The target was the winged helix DNA-binding domain-containing protein.

Target sequence: MPDPGLDPVIHTEARLRVVSALSALGRGDRISFPRLQQLLDMTAGNLSTHLRRLEEADYVTITKTHEGRTPATYVELSDTGRAALDRYTRALRALLGGQL

Starting antibody Fv, numbered sequentially along each chain: VH: DVQLQESGPSLVKPSQTLSLTCSVTGDFDEDDDWSWIRKFPGNRLEYMGYVDDSGFTFYNPSLKSRISITRDTSKNQYYLDLNSVTTEDTATYYCANMFDGYWGQGTLVTVSA VL: DIVLTQSPATLSVTPGNSVSLSCRASQSVEKKLHWYQQKSHESPRLLIKYASKRHSGIPSRFRGRGRGTRFRLSINSVETEDFGMYFCQQNFQSLVTFGGGTKLEIK

Here is the predicted structure of the unmutated complex.
Amino acid sequence: MPDPGLDPVIHTEARLRVVSALSALGRGDRISFPRLQQLLDMTAGNLSTHLRRLEEADYVTITKTHEGRTPATYVELSDTGRAALDRYTRALRALLGGQL
Amino acid sequence: DVQLQESGPSLVKPSQTLSLTCSVTGDFDEDDDWSWIRKFPGNRLEYMGYVDDSGFTFYNPSLKSRISITRDTSKNQYYLDLNSVTTEDTATYYCANMFDGYWGQGTLVTVSA
Amino acid sequence: DIVLTQSPATLSVTPGNSVSLSCRASQSVEKKLHWYQQKSHESPRLLIKYASKRHSGIPSRFRGRGRGTRFRLSINSVETEDFGMYFCQQNFQSLVTFGGGTKLEIK
């Protein structure tokens, strides 16, 4: 039997960790890139790659701003991303707990 | 600015293992996902699977008992092993980054006695 | 499996005319439908991502639209370099699938 349809943008080790961490924030809350990097113990390049994939899918919103003259990048899970994670979680639960 | 090249044998006997290497050079993201796809005679494309930056894999269920995809991050190389091949595995094999549309040239592998 | 059905199988066109290619999915793939071109002896070339986003370097005469189960690729004023195979591809599920292709040939 074919596996349940898991979302390939989420169904990787790194991107699942990213969206899970973002989902733990309150709705409307965001996290800075360096803080997210530290939380996930990822290199800047690694996190940047995965955020780009998530942003292209509309799963995250990346806000680039300045605090004074210093650039700052903030990340949050979009409503689309939250819905996608909910679907992913249900599909994964069905795979792990269903009749195989 | 990114180049992928498949390498390996062009002729494999039935029941043997087909082993291919994808070498990636240029200005690419080392932490990306990499896929293998094959194109059969008659232009039918079949997705084989992917490996992510942590070595996690997904395989097409139709191939799951025969396929292995691995990577060597120190060499920027990605490997395909397909066990117990038959003549129906004759195809052009590609490695690719599906998100940014980087594909190798493809390598024709013929399975024949 | 999500089946992608492309039509027509072959499309003959005189350069300068416009064409539209169809891809239909057996279930909703939202906007996770992508278009490729493949010419003889070449690798697939990504044209359109996420139904409507032209990939870097793709001429503006290529336009994609659709969502859910029905998608179209339009080529305005076909040029001689545009002849070849066109495939749709979905990544709504990890088992990525491709359409059977549409051959665009000179009339």

All structures and effects on binding were computed from predicted interfaces, and none was measured.

## Candidate 1: Light CDR3 and heavy Y59

For the binder carrying heavy Y59->I with light Q93->S, S94->L and V96->L, predicted association was favored over the starting design. Light L94 kept the backbone-to-backbone hydrogen bond with target L6 and added packing against target L6, P8 and H11, a surface suited to a nonpolar side chain. Light S93 traded packing on target G5 for a hydrogen bond to target D3. Light L96 only grazed target P8, and heavy position 59 remained without steady contact. The four mutations, whose contributions could not be separated, entered the parent sequence.

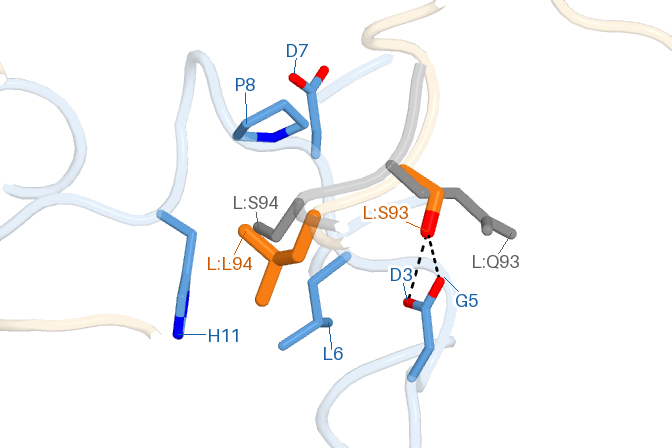
Light S94->L and Q93->S are shown near target D3, L6, P8 and H11, with old side chains gray, new ones orange and target residues blue. Here and below, any dashes link polar atoms that lie close in one sampled model; the text counts only contacts that most of the models share.

## Candidate 2: Polar and aromatic positions in both chains

In the variant combining heavy D33->N and Y50->F with light K32->R and Y50->A, predicted recognition was far poorer than in the parent sequence. No reliable binding arrangement emerged. In the parent, heavy D33 formed a salt bridge with target R15 and heavy Y50 hydrogen-bonded to the target H11 backbone, while light K32 engaged target Y59 and light Y50 lay against target E56 and A57. Any of these could have been disturbed.

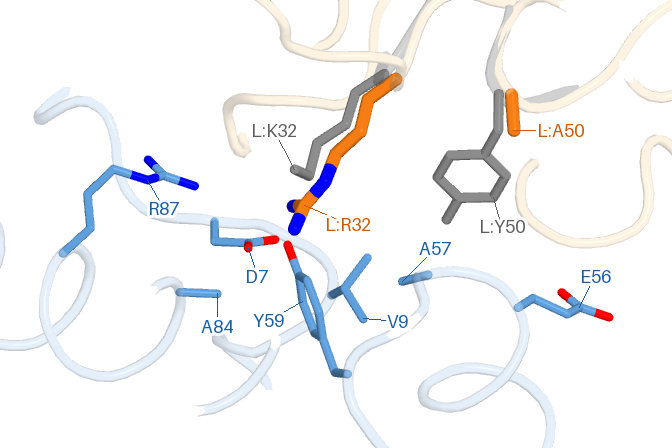
Light K32->R and Y50->A are overlaid on the parent's pose near target E56, A57, Y59 and R87.

## Candidate 3: Light position 94

Light L94->D amounted to a large loss in predicted binding, and the complex could no longer be modelled with confidence. Aspartate presumably could not replace the leucine's packing against target L6, P8 and H11, and would have placed a charge on a largely nonpolar patch. The parent kept its leucine.

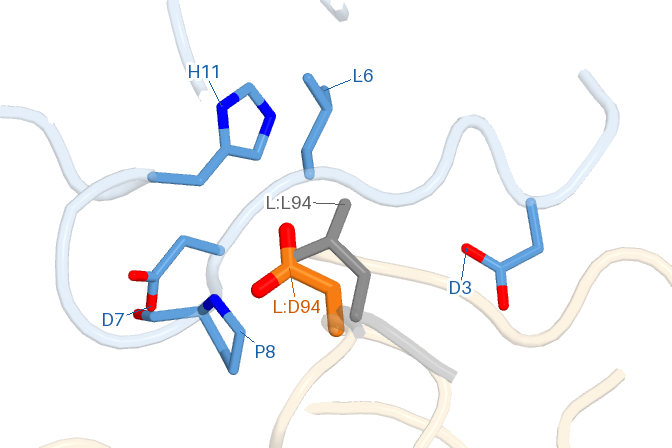
Light L94->D is overlaid on the parent's pose beside target L6, P8 and H11.

## Candidate 4: Heavy position 52

Heavy D52->Q represented an upgrade to predicted binding and joined the parent sequence. The aspartate in CDR2 had rested on target T12 and hydrogen-bonded to the target E13 backbone. Glutamine kept the packing and bonded instead to target T12 and the H11 backbone, probably helped by its longer reach and an amide that can both donate and accept. Elsewhere, heavy F99 gained packing on target P8, while heavy D29 and D31 lost their bonds to target R52 and N46, respectively.

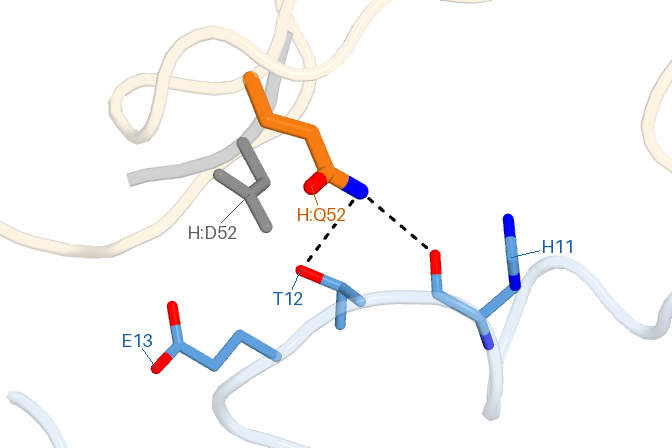
Heavy D52->Q is shown beside target H11, T12 and E13.

## Candidate 5: Heavy position 50 and light position 32

With heavy Y50->T and light K32->G, modelled association was favored over the parent sequence, and both mutations were carried forward. Heavy Y50 had by then only brushed target H11. Light K32 had hydrogen-bonded to target Y59 but lay near the positive target R87. Neither replacement made steady contact, although light K53 gained packing on target E56. Relief of charge repulsion may have outweighed the lost bond, but neither mutation was tested alone.

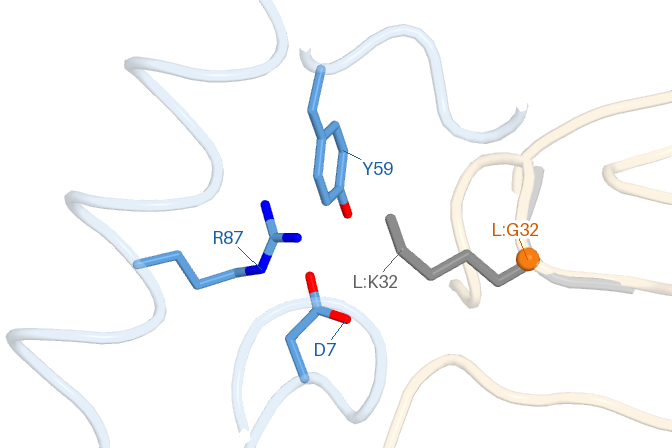
Light K32->G is shown near target D7, Y59 and R87.

## Candidate 6: Heavy position 58

In the heavy F58->M variant, predicted recognition was about equal to that of the parent sequence, which was retained. The CDR2 phenylalanine had only skimmed target M1 through P4, and methionine skimmed M1 alone. Such marginal contact apparently did not require an aromatic ring.

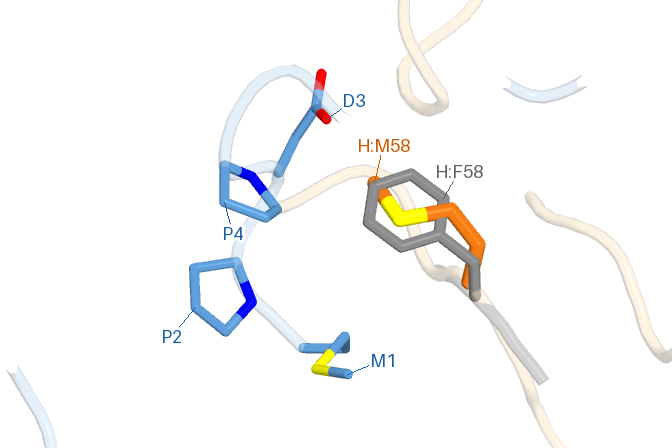
Heavy F58->M is shown beside target M1, P2, D3 and P4.

## Candidate 7: Heavy position 99

Heavy F99->R counted as a major setback for predicted binding. The CDR3 phenylalanine had packed against target P8, V9, R15 and R53. Arginine retained only the packing on R53 and brought its positive charge close to both target arginines, so repulsion probably compounded the lost nonpolar contact. Heavy Q52 also lost its bond to the target H11 backbone, and new salt bridges from heavy D29 to target R52 and R53 did not compensate.

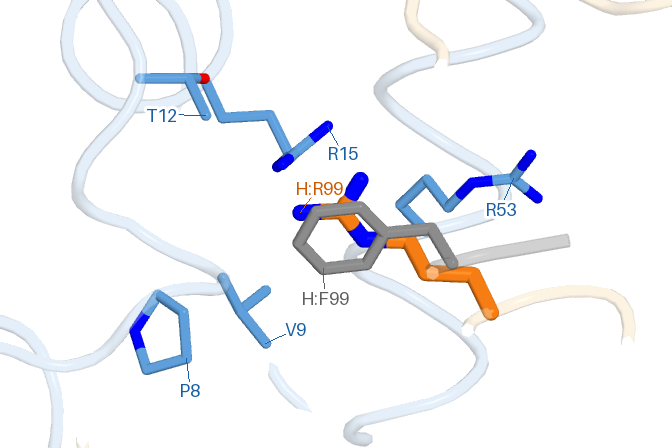
Heavy F99->R is shown among target P8, V9, R15 and R53.

## Candidate 8: Light position 50

Light Y50->M was a downgrade to computed binding. Methionine packed against target E56 and A57, as the CDR2 tyrosine had, but neighboring light K53 lost its hydrogen bond to the target E56 backbone. The rigid ring may have supported this part of the interface better than a flexible side chain could.

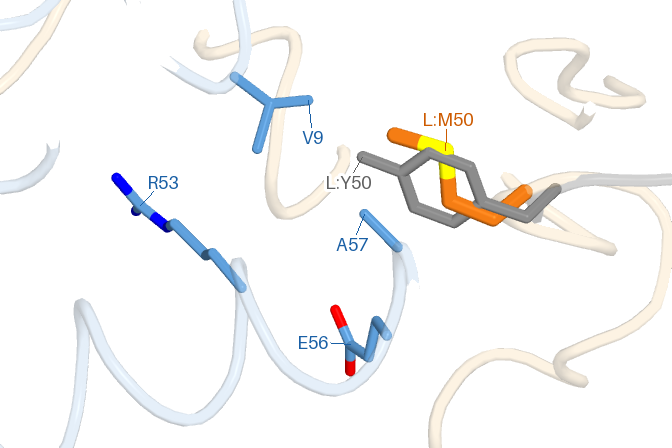
Light Y50->M is shown against target E56 and A57.

## Candidate 9: Both CDR3 loops and light CDR2

For the binder carrying heavy N97->G with light Y50->I, F92->M and L95->K, predicted association was strongly disfavored relative to the parent sequence. No dependable pose was obtained. Heavy N97 had scarcely reached target R53, but light Y50 had packed on target E56 and A57, light F92 on target R87, and light L95 on target D3. Replacing two contacting rings was a plausible cause, though not an isolated one.

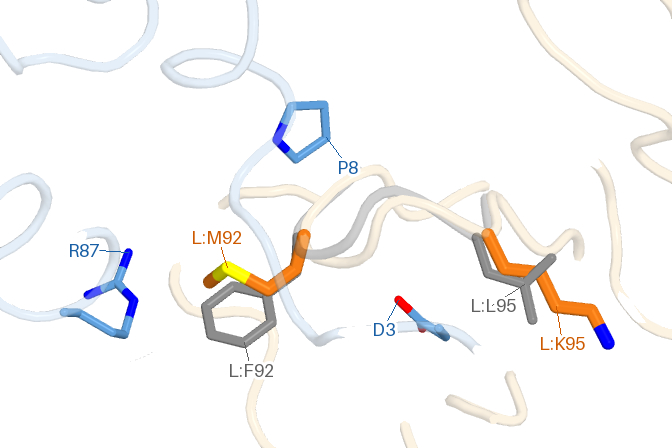
Light F92->M and L95->K are overlaid on the parent's pose near target D3, P8 and R87.

## Candidate 10: Light positions 49, 50 and 95 with heavy 58

In the variant combining heavy F58->V with light K49->P, Y50->H and L95->F, modelled recognition was much poorer than in the parent sequence. Its placement on the target was uncertain. Proline could not reproduce the salt bridge from framework residue light K49 to target E56, and might have distorted the backbone beside light position 50, which had also contacted E56. The other two mutations affected contacts with the target's N-terminus, so the cause remained unresolved.

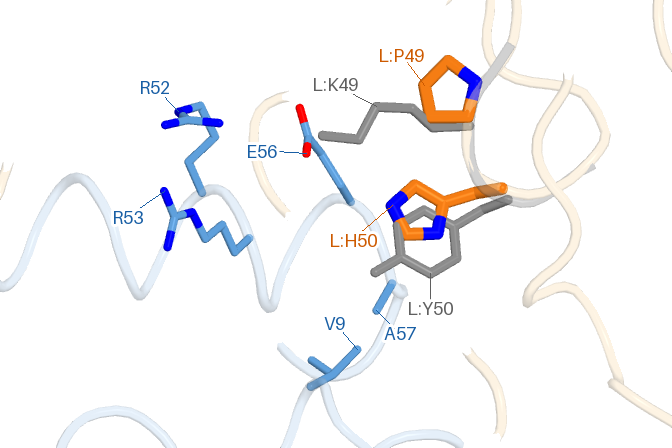
Light Y50->H and K49->P are overlaid on the parent's pose near target R52, E56 and A57.

## Candidate 11: Heavy position 54

Heavy S54->A could be called neutral for predicted binding and was not adopted. The CDR2 serine had no steady contact in the parent, and alanine only grazed target E13, suggesting that the hydroxyl was dispensable. Heavy F56 lost its packing on target H11 without evident cost.

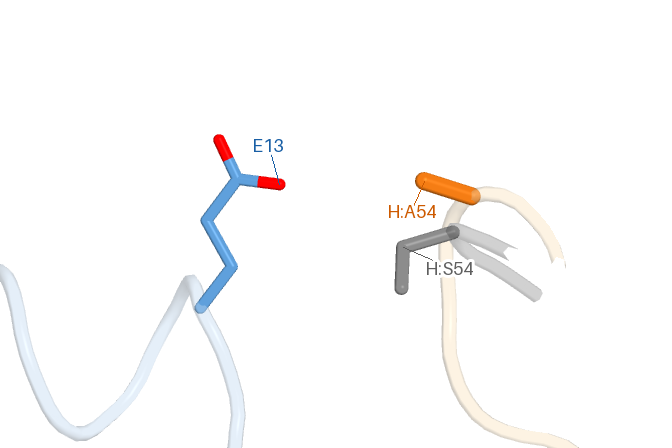
Heavy S54->A is shown near target E13.

## Candidate 12: Heavy position 99 and light position 95

Heavy F99->M with light L95->F was a neutral change for computed binding, leaving the parent sequence in place. Methionine preserved packing on target V9, R15 and R53 but not P8, while light F95 extended its contact from target D3 to P4. Both positions appeared to accept another sizeable nonpolar residue, although opposing effects could have cancelled.

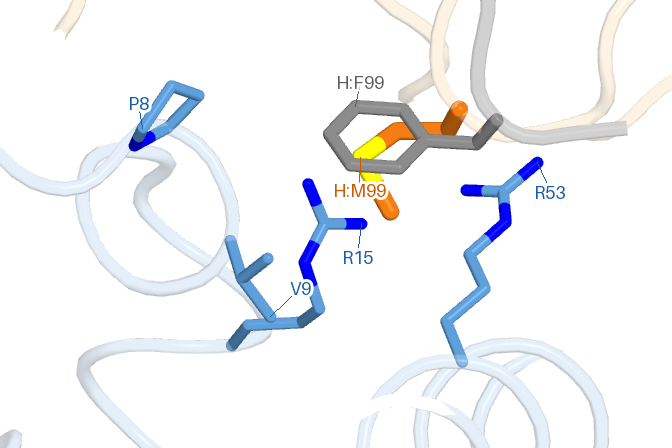
Heavy F99->M is shown among target P8, V9, R15 and R53.

## Candidate 13: The three heavy CDRs and light position 95

With heavy D29->H, Q52->E and F99->L and light L95->K, predicted association was greatly disfavored relative to the parent sequence. Heavy H29 kept the hydrogen bond to target T49 and added packing on target G45, N46 and T49. However, heavy E52, lacking an amide donor, lost the bond to the target H11 backbone. Heavy L99 packed only on target R53, and light K95 lost contact with target D3 despite their opposite charges. Together, these losses probably outweighed the added packing.

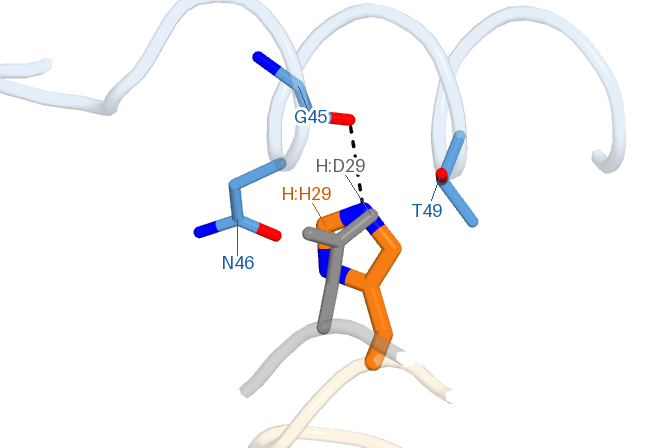
Heavy D29->H is shown beside target G45, N46 and T49.

## Candidate 14: Heavy position 33

In the heavy D33->S variant, predicted recognition roughly matched that of the parent sequence, which was kept. The CDR1 aspartate no longer formed its original salt bridge in this parent and merely brushed target T12 and R15. Serine brushed T12 alone, so little was apparently given up with the charge.

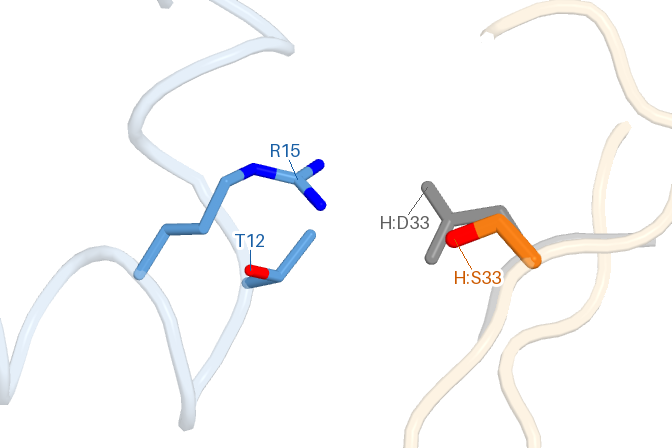
Heavy D33->S is shown near target T12 and R15.

## Candidate 15: Heavy CDR2

Heavy Q52->D, S54->K, F56->N and F58->L together amounted to a loss in modelled binding. Heavy K54 formed a salt bridge with target E13, but the other three replacements made no steady contact. Gone were the glutamine's contacts with target H11 and T12 and the packing of heavy F56 on H11. The result was consistent with the earlier preference for glutamine over aspartate at heavy position 52.

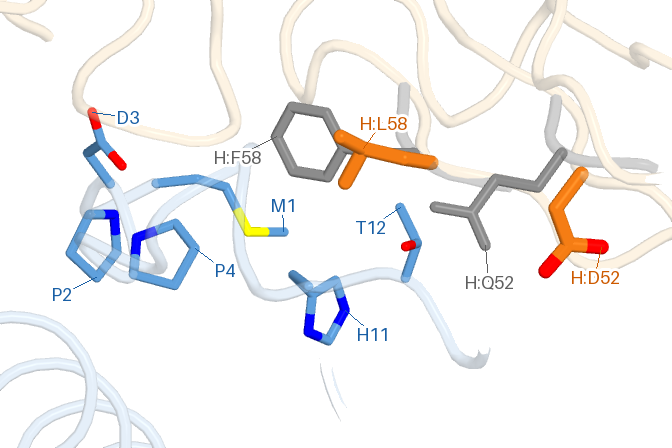
Heavy F58->L and Q52->D are shown near target M1 through P4, H11 and T12.

## Candidate 16: Heavy position 99 and light position 96

Heavy F99->W with light L96->W made no appreciable difference to predicted binding, and neither was retained. Heavy W99 reproduced the phenylalanine's packing on target P8, V9, R15 and R53, while light W96 pressed against P8, which leucine had only grazed. The site evidently accommodated larger rings, but the contacts did not explain why closer packing brought no benefit.

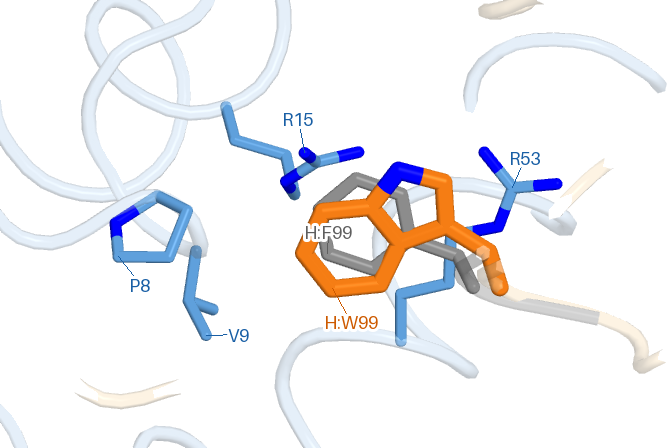
Heavy F99->W is shown among target P8, V9, R15 and R53.

## Candidate 17: Three heavy positions and light position 92

For the binder carrying heavy D32->L, F58->T and F99->G with light F92->R, computed association was strongly disfavored relative to the parent sequence. Heavy L32 lost the salt bridge to target R53, glycine removed the packing at heavy position 99, and heavy T58 made no steady contact. Light R92 replaced packing on target R87 with a nearby like charge. Several of these changes probably contributed, and a new salt bridge from heavy D33 to target R53 did not offset them.

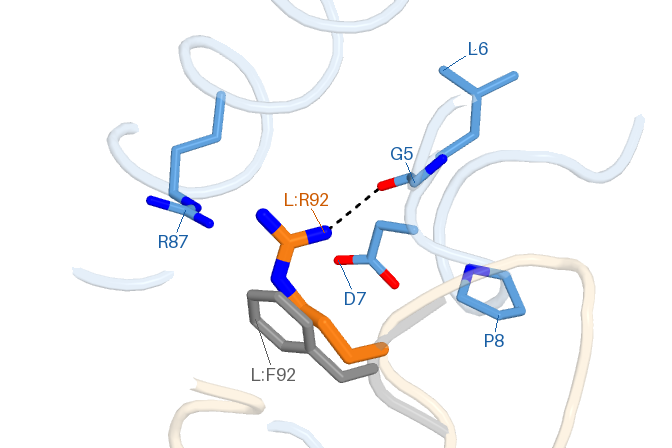
Light F92->R is shown near target L6, D7, P8 and R87.

## Candidate 18: Light positions 92 and 93

In the variant with light F92->L and S93->L, predicted recognition was poorer than in the parent sequence. Light L92 made only glancing contact with target L6, D7, P8 and R87, probably because it lacked the flat ring that can lie against an arginine. Light L93 still packed on target G5 but could not hydrogen-bond to target D3. Either loss might have accounted for the decline.

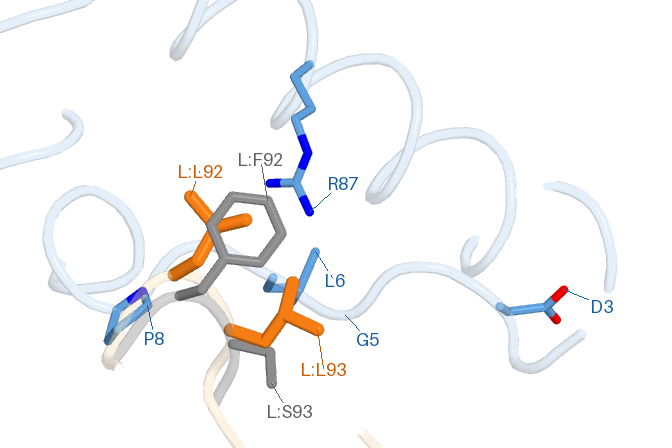
Light S93->L and F92->L are shown near target D3, G5 and R87.

## The final design and the target's preferences

The best design was candidate 5, with predicted binding far better than at the start and a confidently modelled interface. It carried heavy Y50->T, D52->Q and Y59->I, and light K32->G, Q93->S, S94->L and V96->L.

Final sequence: VH: DVQLQESGPSLVKPSQTLSLTCSVTGDFDEDDDWSWIRKFPGNRLEYMGTVQDSGFTFINPSLKSRISITRDTSKNQYYLDLNSVTTEDTATYYCANMFDGYWGQGTLVTVSA VL: DIVLTQSPATLSVTPGNSVSLSCRASQSVEKGLHWYQQKSHESPRLLIKYASKRHSGIPSRFRGRGRGTRFRLSINSVETEDFGMYFCQQNFSLLLTFGGGTKLEIK

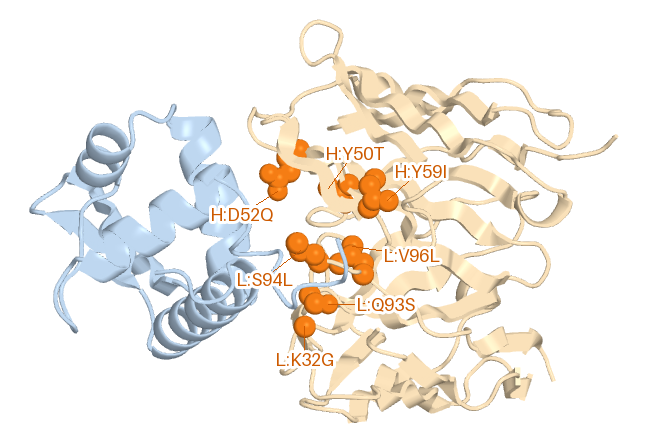
The final complex is shown with the target pale blue, the binder pale orange and side chains differing from the start as orange spheres.

The predictions favored nonpolar coverage of the target's N-terminal segment, with leucine at light 94 against target L6, P8 and H11, and a large nonpolar residue at heavy 99 against target V9, R15 and R53. Phenylalanine served there, and methionine and tryptophan were tolerated alongside other mutations. They also favored glutamine at heavy 52 for the target H11 backbone and tyrosine at light 50 against target E56 and A57. Less directly, they supported phenylalanine at light 92 against target R87 and serine at light 93 for target D3.

Complementary charges completed the modelled interface, although none was tested alone: heavy D32 and D100 met target R53, heavy D100 also met target R52, and light E30, K49 and K53 met target R87, E56 and D58, respectively. Heavy positions 33, 54 and 58 tolerated modest changes without gain. The predictions argued against aspartate at light 94, arginine at heavy 99, loss of the light Y50 ring and, more tentatively, positive side chains near target R87.